The starting design was an antibody Fv that sat against a helical surface of its target, a lysozyme inhibitor LprI family protein from Pseudomonadota, mainly through its light chain.

Target sequence: RATQPVDRAICTTPDLRRLDQSIATAYRRLLADLDRNGAAALRDDQRVFINARNRTAADRTGAELITELRGWLQQRAKT

Starting design: VH: EVKLQESGPSLVKPSQTLSLTCSVTGDSVSRNAWSWIRQFPGNRLEYMGFVDYSGNTYYNPSLKSRISITRDTSKNQYYLDLNSVTTEDTAVYYCANEKLNYWGQGTTVTVSS VL: DIELTQSPATLSVTPGNSVSISCRASQSVSEVLGMIKLFWYQQKSHESPRLLIKYAKFPVSGIPSRFSGSGSGTDFTLSINSVETEDLAVYFCQQSGSSPVTFGGGTKLEIK

This is the structural model for those sequences.
Amino acid sequence: RATQPVDRAICTTPDLRRLDQSIATAYRRLLADLDRNGAAALRDDQRVFINARNRTAADRTGAELITELRGWLQQRAKT
Amino acid sequence: EVKLQESGPSLVKPSQTLSLTCSVTGDSVSRNAWSWIRQFPGNRLEYMGFVDYSGNTYYNPSLKSRISITRDTSKNQYYLDLNSVTTEDTAVYYCANEKLNYWGQGTTVTVSS
Amino acid sequence: DIELTQSPATLSVTPGNSVSISCRASQSVSEVLGMIKLFWYQQKSHESPRLLIKYAKFPVSGIPSRFSGSGSGTDFTLSINSVETEDLAVYFCQQSGSSPVTFGGGTKLEIK
Repeated sequence: RATQPVDRAICTTPDLRRLDQSIATAYRRLLADLDRNGAAALRDDQRVFINARNRTAADRTGAELITELRGWLQQRAKT
Repeated sequence: EVKLQESGPSLVKPSQTLSLTCSVTGDSVSRNAWSWIRQFPGNRLEYMGFVDYSGNTYYNPSLKSRISITRDTSKNQYYLDLNSVTTEDTAVYYCANEKLNYWGQGTTVTVSS
Repeated sequence: DIELTQSPATLSVTPGNSVSISCRASQSVSEVLGMIKLFWYQQKSHESPRLLIKYAKFPVSGIPSRFSGSGSGTDFTLSINSVETEDLAVYFCQQSGSSPVTFGGGTKLEIK
């Protein structure tokens, strides 16, 4: 789908990369704090986030893509 | 198994500094963040603050500049100092880890003339 | 500061009956990746608090299955199905979604 352009945009844009890394770090720390049922709920929530992010960004390129991704990642990192 | 144990005086006079020690076993003080909480007569709990793994501190604004939390990683202990105490500081004092899932047994401190 | 208001202040219940304890926050409790930073504790007489429920709804391992948590935003509930005499305690909610960490005023569960 649009995964490769989204992944590349995040990887090559320093502030997006920092946001993505902070989300990944929070995700791993939470997984370590949860038992099986909590971990399953967290994995499902993260999957929903990634899918929604990718769908919303699917028809965008260039600066518009970066702006959209920044919004998604900023909001996720705050939660 | 992480265990925390408070120690210190049970009676402190008004205007003095209340000083407590938390001894930690089963974890390293240098690898985690550690908290102090107190419980007043009537059950009300108040979060006092923490010291983190880098030695940085956070203090509840309700305690302003009266509180100091420090640690000694070589003794695997961390400490509470509360300055200028009044009778309103009479409480059970607990040490706990950052996530508040390991608590000490608590130590009762009475502030009285 | 987020104030947590618990109700009722005291519950008196016959063993075998079910109860609910309410915790209302003065503003929405923050989440981390969908996990609500709201926690429930049990404190028996002369003991320290014991963590029961993490992130509003996830019981700690080893907690009896009769304890459950629910809620989101500002309204949270601890439920105890078929209360037992050993459940005599004070119950507290606690939030860490906003500094400072705050606790509810407690709900005393009494057994008839």

Residues are numbered sequentially along each chain, and those labelled heavy or light belong to the antibody. In CDR-L1, light Val32, Leu33 and Met35 lay against a largely nonpolar patch around target Leu30. From CDR-L2, light Tyr55 met target Leu30, Asp33 and Leu34, while light Phe58 covered target Gly38 and Ala41. Light Lys54 in the framework and heavy Lys99 in CDR-H3 formed salt bridges with target Asp33. All structures and effects on binding described here came from computation, not experiment.

Tyrosine in place of light Val32 was predicted to impair binding severely. The valine had rested against target Leu30 and Thr79, and the mutant could not be placed reliably on the target. The ring may have been too bulky for that space.

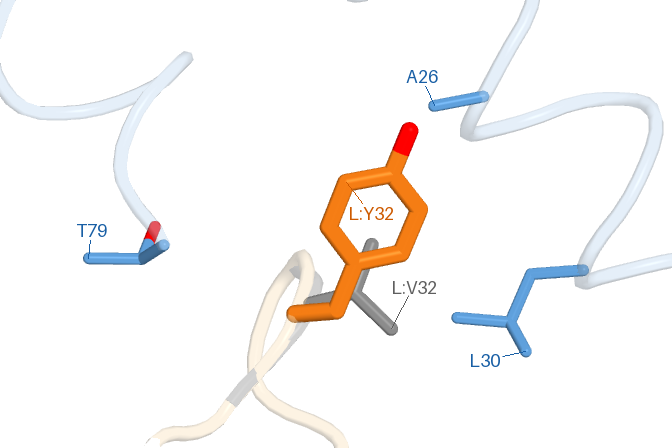
Tyrosine in place of light Val32 near target Ala26, Leu30 and Thr79, with the old side chain gray, the new one orange and target residues blue. The close-ups each come from a single predicted structure, whose polar contacts are dashed; only those that persist from model to model count as bonds in the text.

With arginine in place of light Tyr55, predicted binding fell sharply. Tyrosine had combined nonpolar contact with target Leu30 and Leu34 and a hydrogen bond to target Asp33. Arginine can pair with aspartate, yet no dependable arrangement emerged, suggesting that charge could not substitute for the ring.

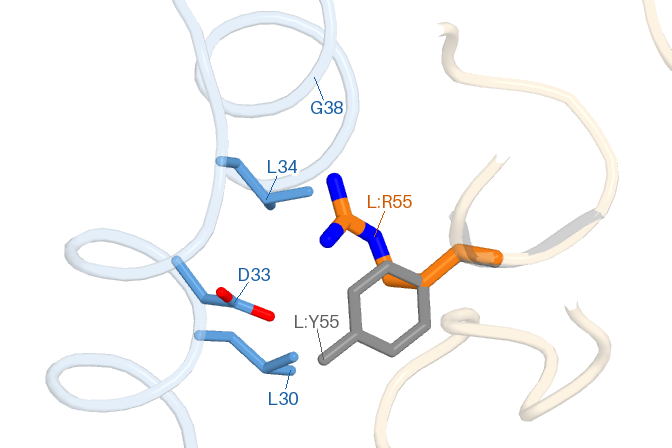
Arginine in place of light Tyr55, overlaid on the earlier pose beside target Leu30, Asp33 and Leu34.

Arginine in place of light Pro59 left predicted binding essentially unchanged. Both residues only grazed target Asp35, and the added charge found no partner. The starting design remained the running best.

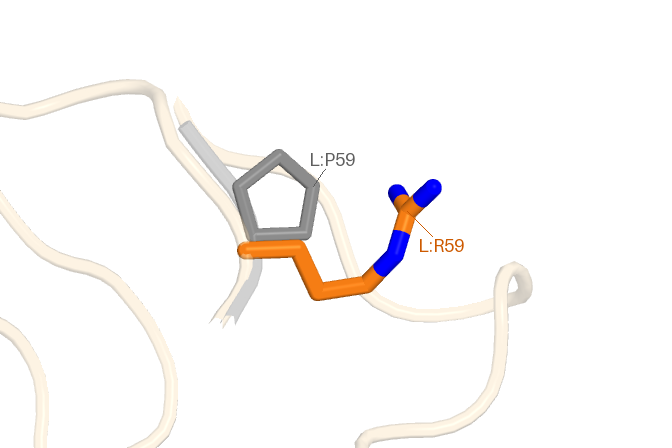
Arginine in place of light Pro59, with no target residue near enough to draw.

Asparagine in place of light Phe58 was predicted to weaken binding greatly. The ring had lain over target Gly38 and Ala41, whose small size leaves room for a broad side chain to approach the helix. A short polar amide probably could not cover that surface, and the mutant's position on the target was uncertain.

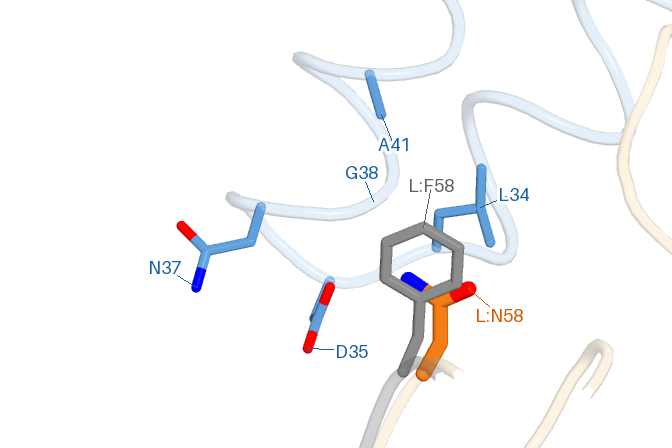
Asparagine in place of light Phe58, with target Leu34, Asn37, Gly38 and Ala41.

Lysine in place of light Tyr55 also brought a large predicted impairment. As with arginine, the complex could not be modelled with confidence. Neither flexible, positive side chain seemed able to replace a ring against the target leucines, despite the nearby aspartate.

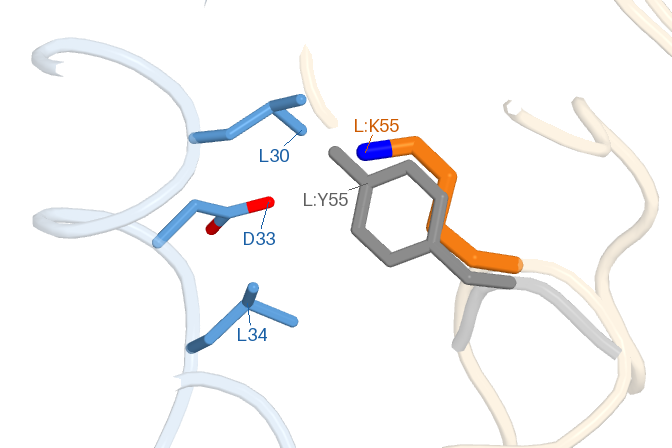
Lysine in place of light Tyr55, overlaid on the earlier pose beside target Leu30, Asp33 and Leu34.

Putting asparagine in place of light Leu33 was predicted to impair binding drastically. Leucine had nestled among target Ala26, Tyr27, Leu30 and Arg76, whereas the mutant found no trustworthy fit. The two side chains are similar in size, so the likely cost was burying a polar group in mostly nonpolar surroundings.

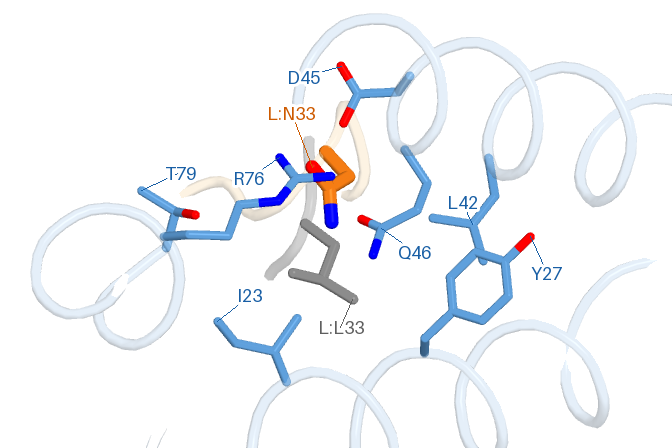
Asparagine in place of light Leu33, overlaid on the earlier pose near target Ile23, Tyr27, Leu42 and Arg76.

Phenylalanine in place of light Met35 was predicted to improve binding. It touched the same target residues as methionine: Leu30, Leu34, Ala41 and Leu42. Nearby, light Leu33 gained contact with target Leu42, while light Val32 lost target Thr79. The larger, more rigid side chain probably filled this hydrophobic hollow more fully. This mutant became the running best.

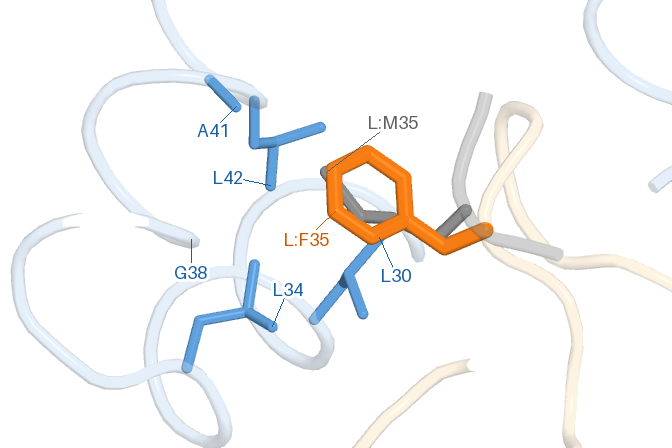
Phenylalanine in place of light Met35, among target Leu30, Leu34, Ala41 and Leu42.

On that background, asparagine in place of light Gly34 improved predicted binding. Glycine had only brushed target Thr79, whereas asparagine made a hydrogen bond to target Asp45. A polar side chain seemed to suit this border of the nonpolar patch, and the mutation was carried forward.

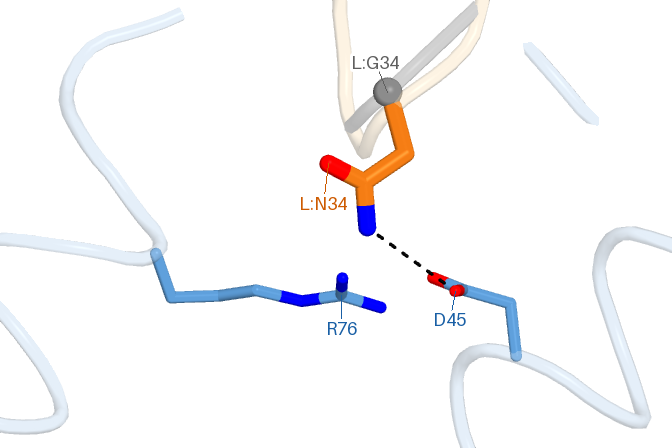
Asparagine in place of light Gly34, with target Asp45 and Arg76.

Leucine in place of light Pro59 made no appreciable difference to predicted binding. Like proline and arginine, it stayed at the fringe of target Asp35, apparently too far out for its chemistry to matter. Proline was retained.

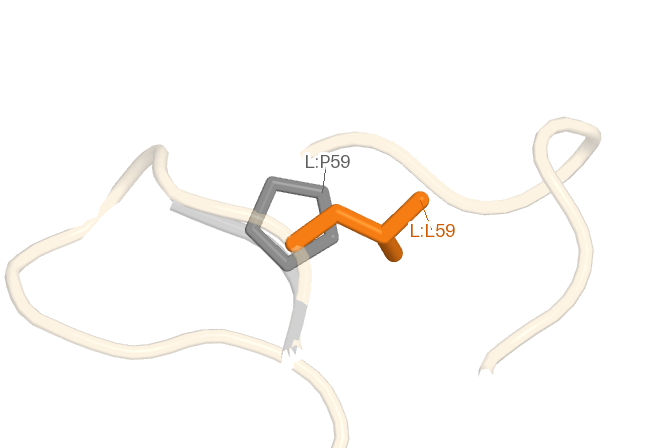
Leucine in place of light Pro59, with no target residue close enough to show.

Threonine in place of light Glu31 was predicted to improve binding. Glutamate had scarcely reached target Thr79, the last residue of the sequence shown, but threonine hydrogen-bonded to its backbone. Light Asn34 gave up its bond to target Asp45 and instead lay against target Thr79, forming a backbone-to-backbone hydrogen bond. The small, neutral side chain may have let the loop settle against the target's end. The mutation joined light Asn34 and Phe35 in the running best.

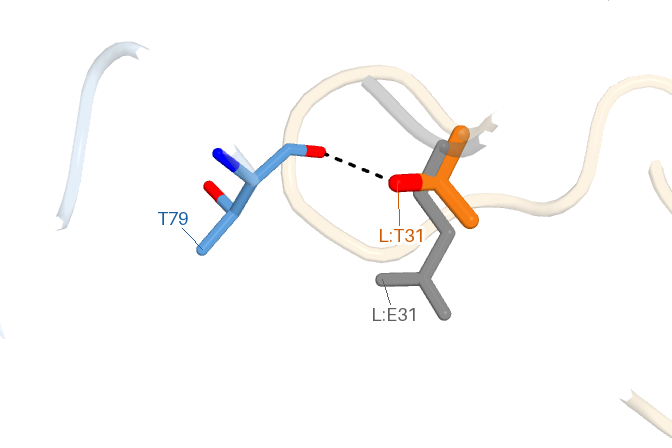
Threonine in place of light Glu31, beside target Thr79.

With tyrosine in place of light Ser61, predicted binding stayed about level. Both residues hydrogen-bonded to target Asp35 through their own backbone, which probably explained why the side chain mattered little. The mutation was not kept.

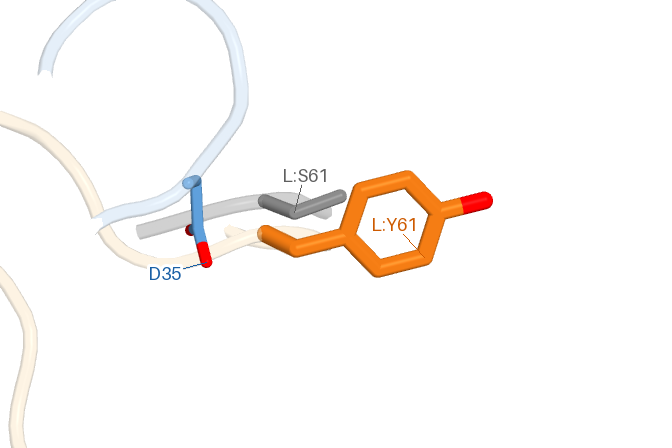
Tyrosine in place of light Ser61, beside target Asp35.

Glutamate in place of light Leu33 was predicted to impair binding heavily. In the running best, leucine contacted target Ala26, Tyr27, Leu30, Leu42 and Arg76, and its backbone bonded to that of target Thr79. The mutant had no reliable placement, even with an arginine nearby as a possible partner. Together with the asparagine result, this pointed to a pocket needing a nonpolar occupant.

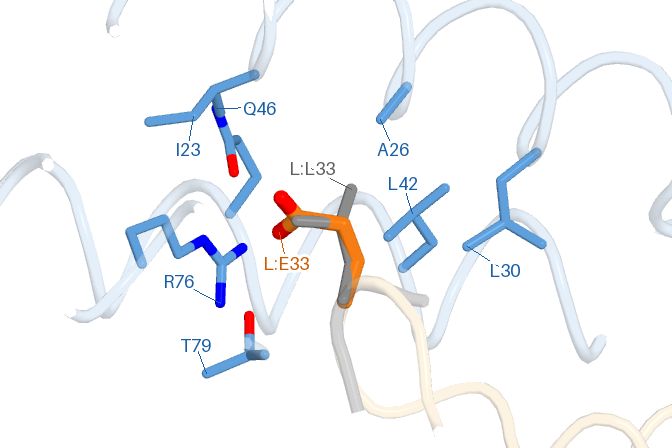
Glutamate in place of light Leu33, overlaid on the earlier pose near target Ala26, Leu30, Leu42 and Arg76.

Tyrosine in place of light Val60 had little effect on predicted binding. Either side chain made only marginal contact with target Asp35, so the extra bulk added no useful surface. Valine stayed.

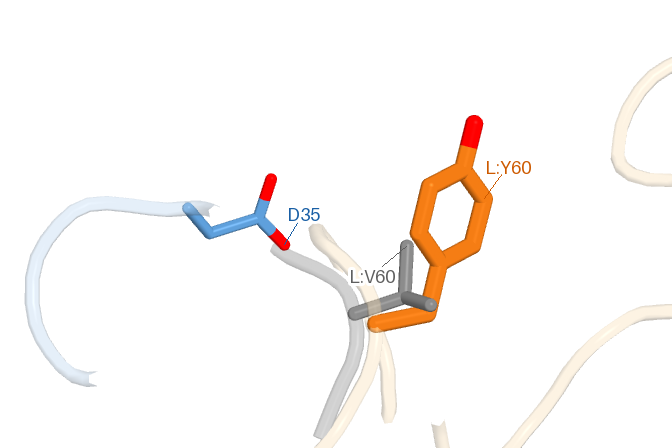
Tyrosine in place of light Val60, near target Asp35.

Histidine in place of light Tyr55 was predicted to impair binding. It kept contact with target Leu30 but lost target Leu34 and Asp33, including the hydrogen bond. Light Val32 also left target Leu30, and the salt bridge from light Lys54 moved from target Asp33 to Asp35. The loss was milder than with arginine or lysine, suggesting that a smaller ring preserved part of tyrosine's role but lacked its reach.

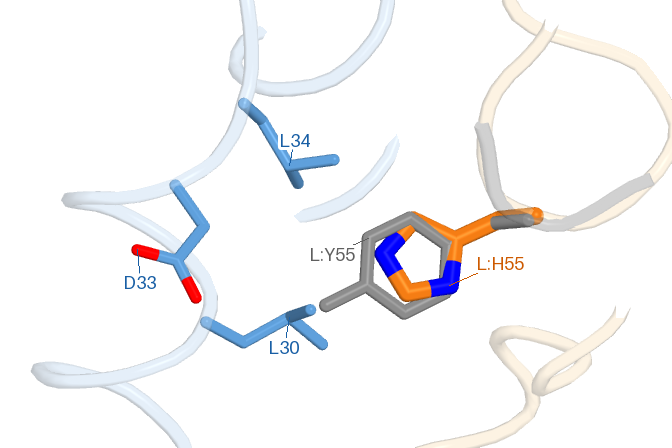
Histidine in place of light Tyr55, with target Leu30, Asp33 and Leu34.

Predicted binding declined with tyrosine in place of light Lys54. Lysine had made a salt bridge with target Asp33 and a hydrogen bond to its backbone. Tyrosine instead leaned on target Leu34 and Asp35, hydrogen-bonding to the latter's side chain and backbone, while heavy Lys99 gained a bond to the backbone of target Ala32. These new contacts apparently did not make up for the lost charge pairing.

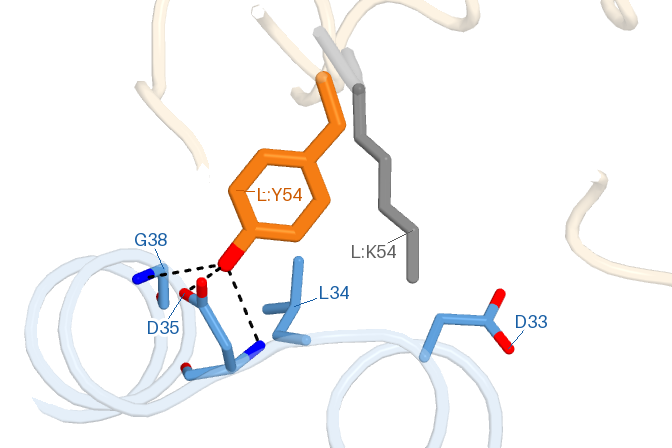
Tyrosine in place of light Lys54, with target Asp33, Leu34 and Asp35.

Leucine in place of light Phe35 was predicted to impair binding markedly. It still touched target Leu30 and Leu34 but no longer reached target Ala41 or Leu42. Light Asn34 also stopped resting against target Thr79 and bonded again to target Asp45. Methionine and phenylalanine had both spanned the hollow, so the shorter, branched leucine probably lacked the necessary length and shape.

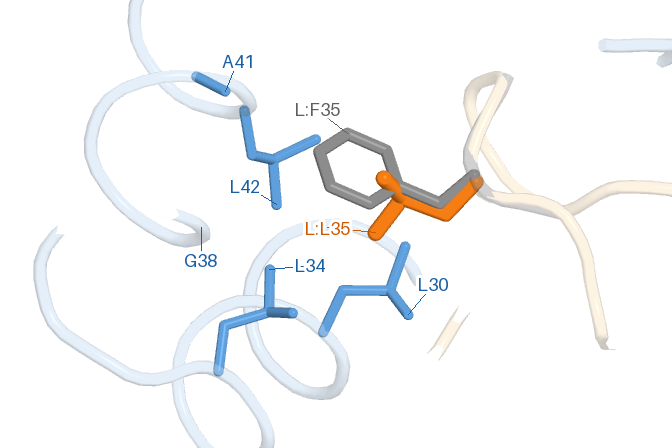
Leucine in place of light Phe35, among target Leu30, Leu34, Ala41 and Leu42.

Threonine in place of light Asn34 weakened predicted binding. The close contact and backbone hydrogen bond with target Thr79 disappeared, leaving only glancing approaches to target Asp45 and Arg76. Light Leu33 also lost target Leu30. Threonine branches close to the backbone and may have disfavored a loop shape that asparagine allowed.

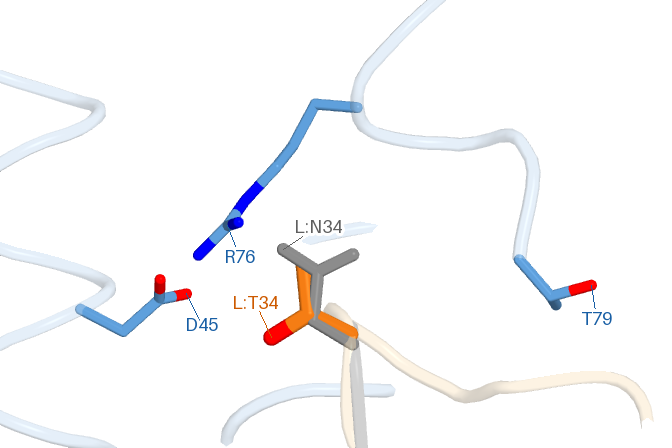
Threonine in place of light Asn34, with target Asp45, Arg76 and Thr79.

The best design overall carried threonine in place of light Glu31, asparagine in place of light Gly34 and phenylalanine in place of light Met35, all in CDR-L1. It was predicted to bind far better than the starting design, with a confidently modelled interface.

Final design: VH: EVKLQESGPSLVKPSQTLSLTCSVTGDSVSRNAWSWIRQFPGNRLEYMGFVDYSGNTYYNPSLKSRISITRDTSKNQYYLDLNSVTTEDTAVYYCANEKLNYWGQGTTVTVSS VL: DIELTQSPATLSVTPGNSVSISCRASQSVSTVLNFIKLFWYQQKSHESPRLLIKYAKFPVSGIPSRFSGSGSGTDFTLSINSVETEDLAVYFCQQSGSSPVTFGGGTKLEIK

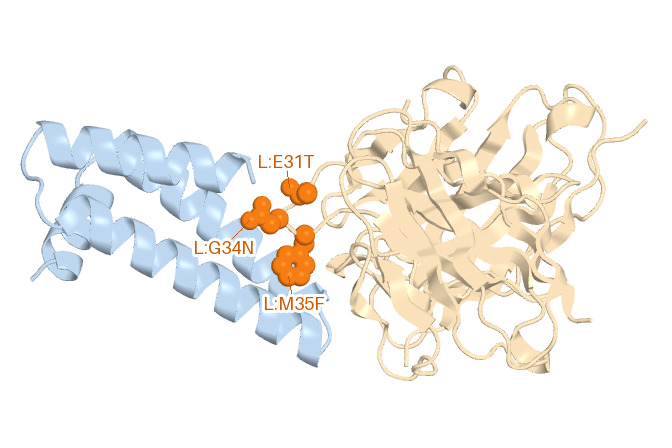
The whole final complex, with the target pale blue, the binder pale orange and the side chains that differ from the start as orange spheres.

For this target, the predictions favored closely fitted nonpolar side chains around target Leu30, Leu34 and Leu42: compact valine at light 32, leucine at light 33 and phenylalanine at light 35, with light Phe58 over target Gly38 and Ala41. At target Asp33 they favored the ring and hydroxyl of light Tyr55 and the positive charge of light Lys54, alongside heavy Lys99, which was never varied. Near target Thr79, the neutral polar light Thr31 and Asn34 were preferred, while the substitutions tried at light 59 to 61 mattered little. The predictions argued against polar or charged replacements at light 33 and 58, a bulky ring at light 32, a shorter side chain at light 35, threonine at light 34, and giving up either light Lys54 or light Tyr55.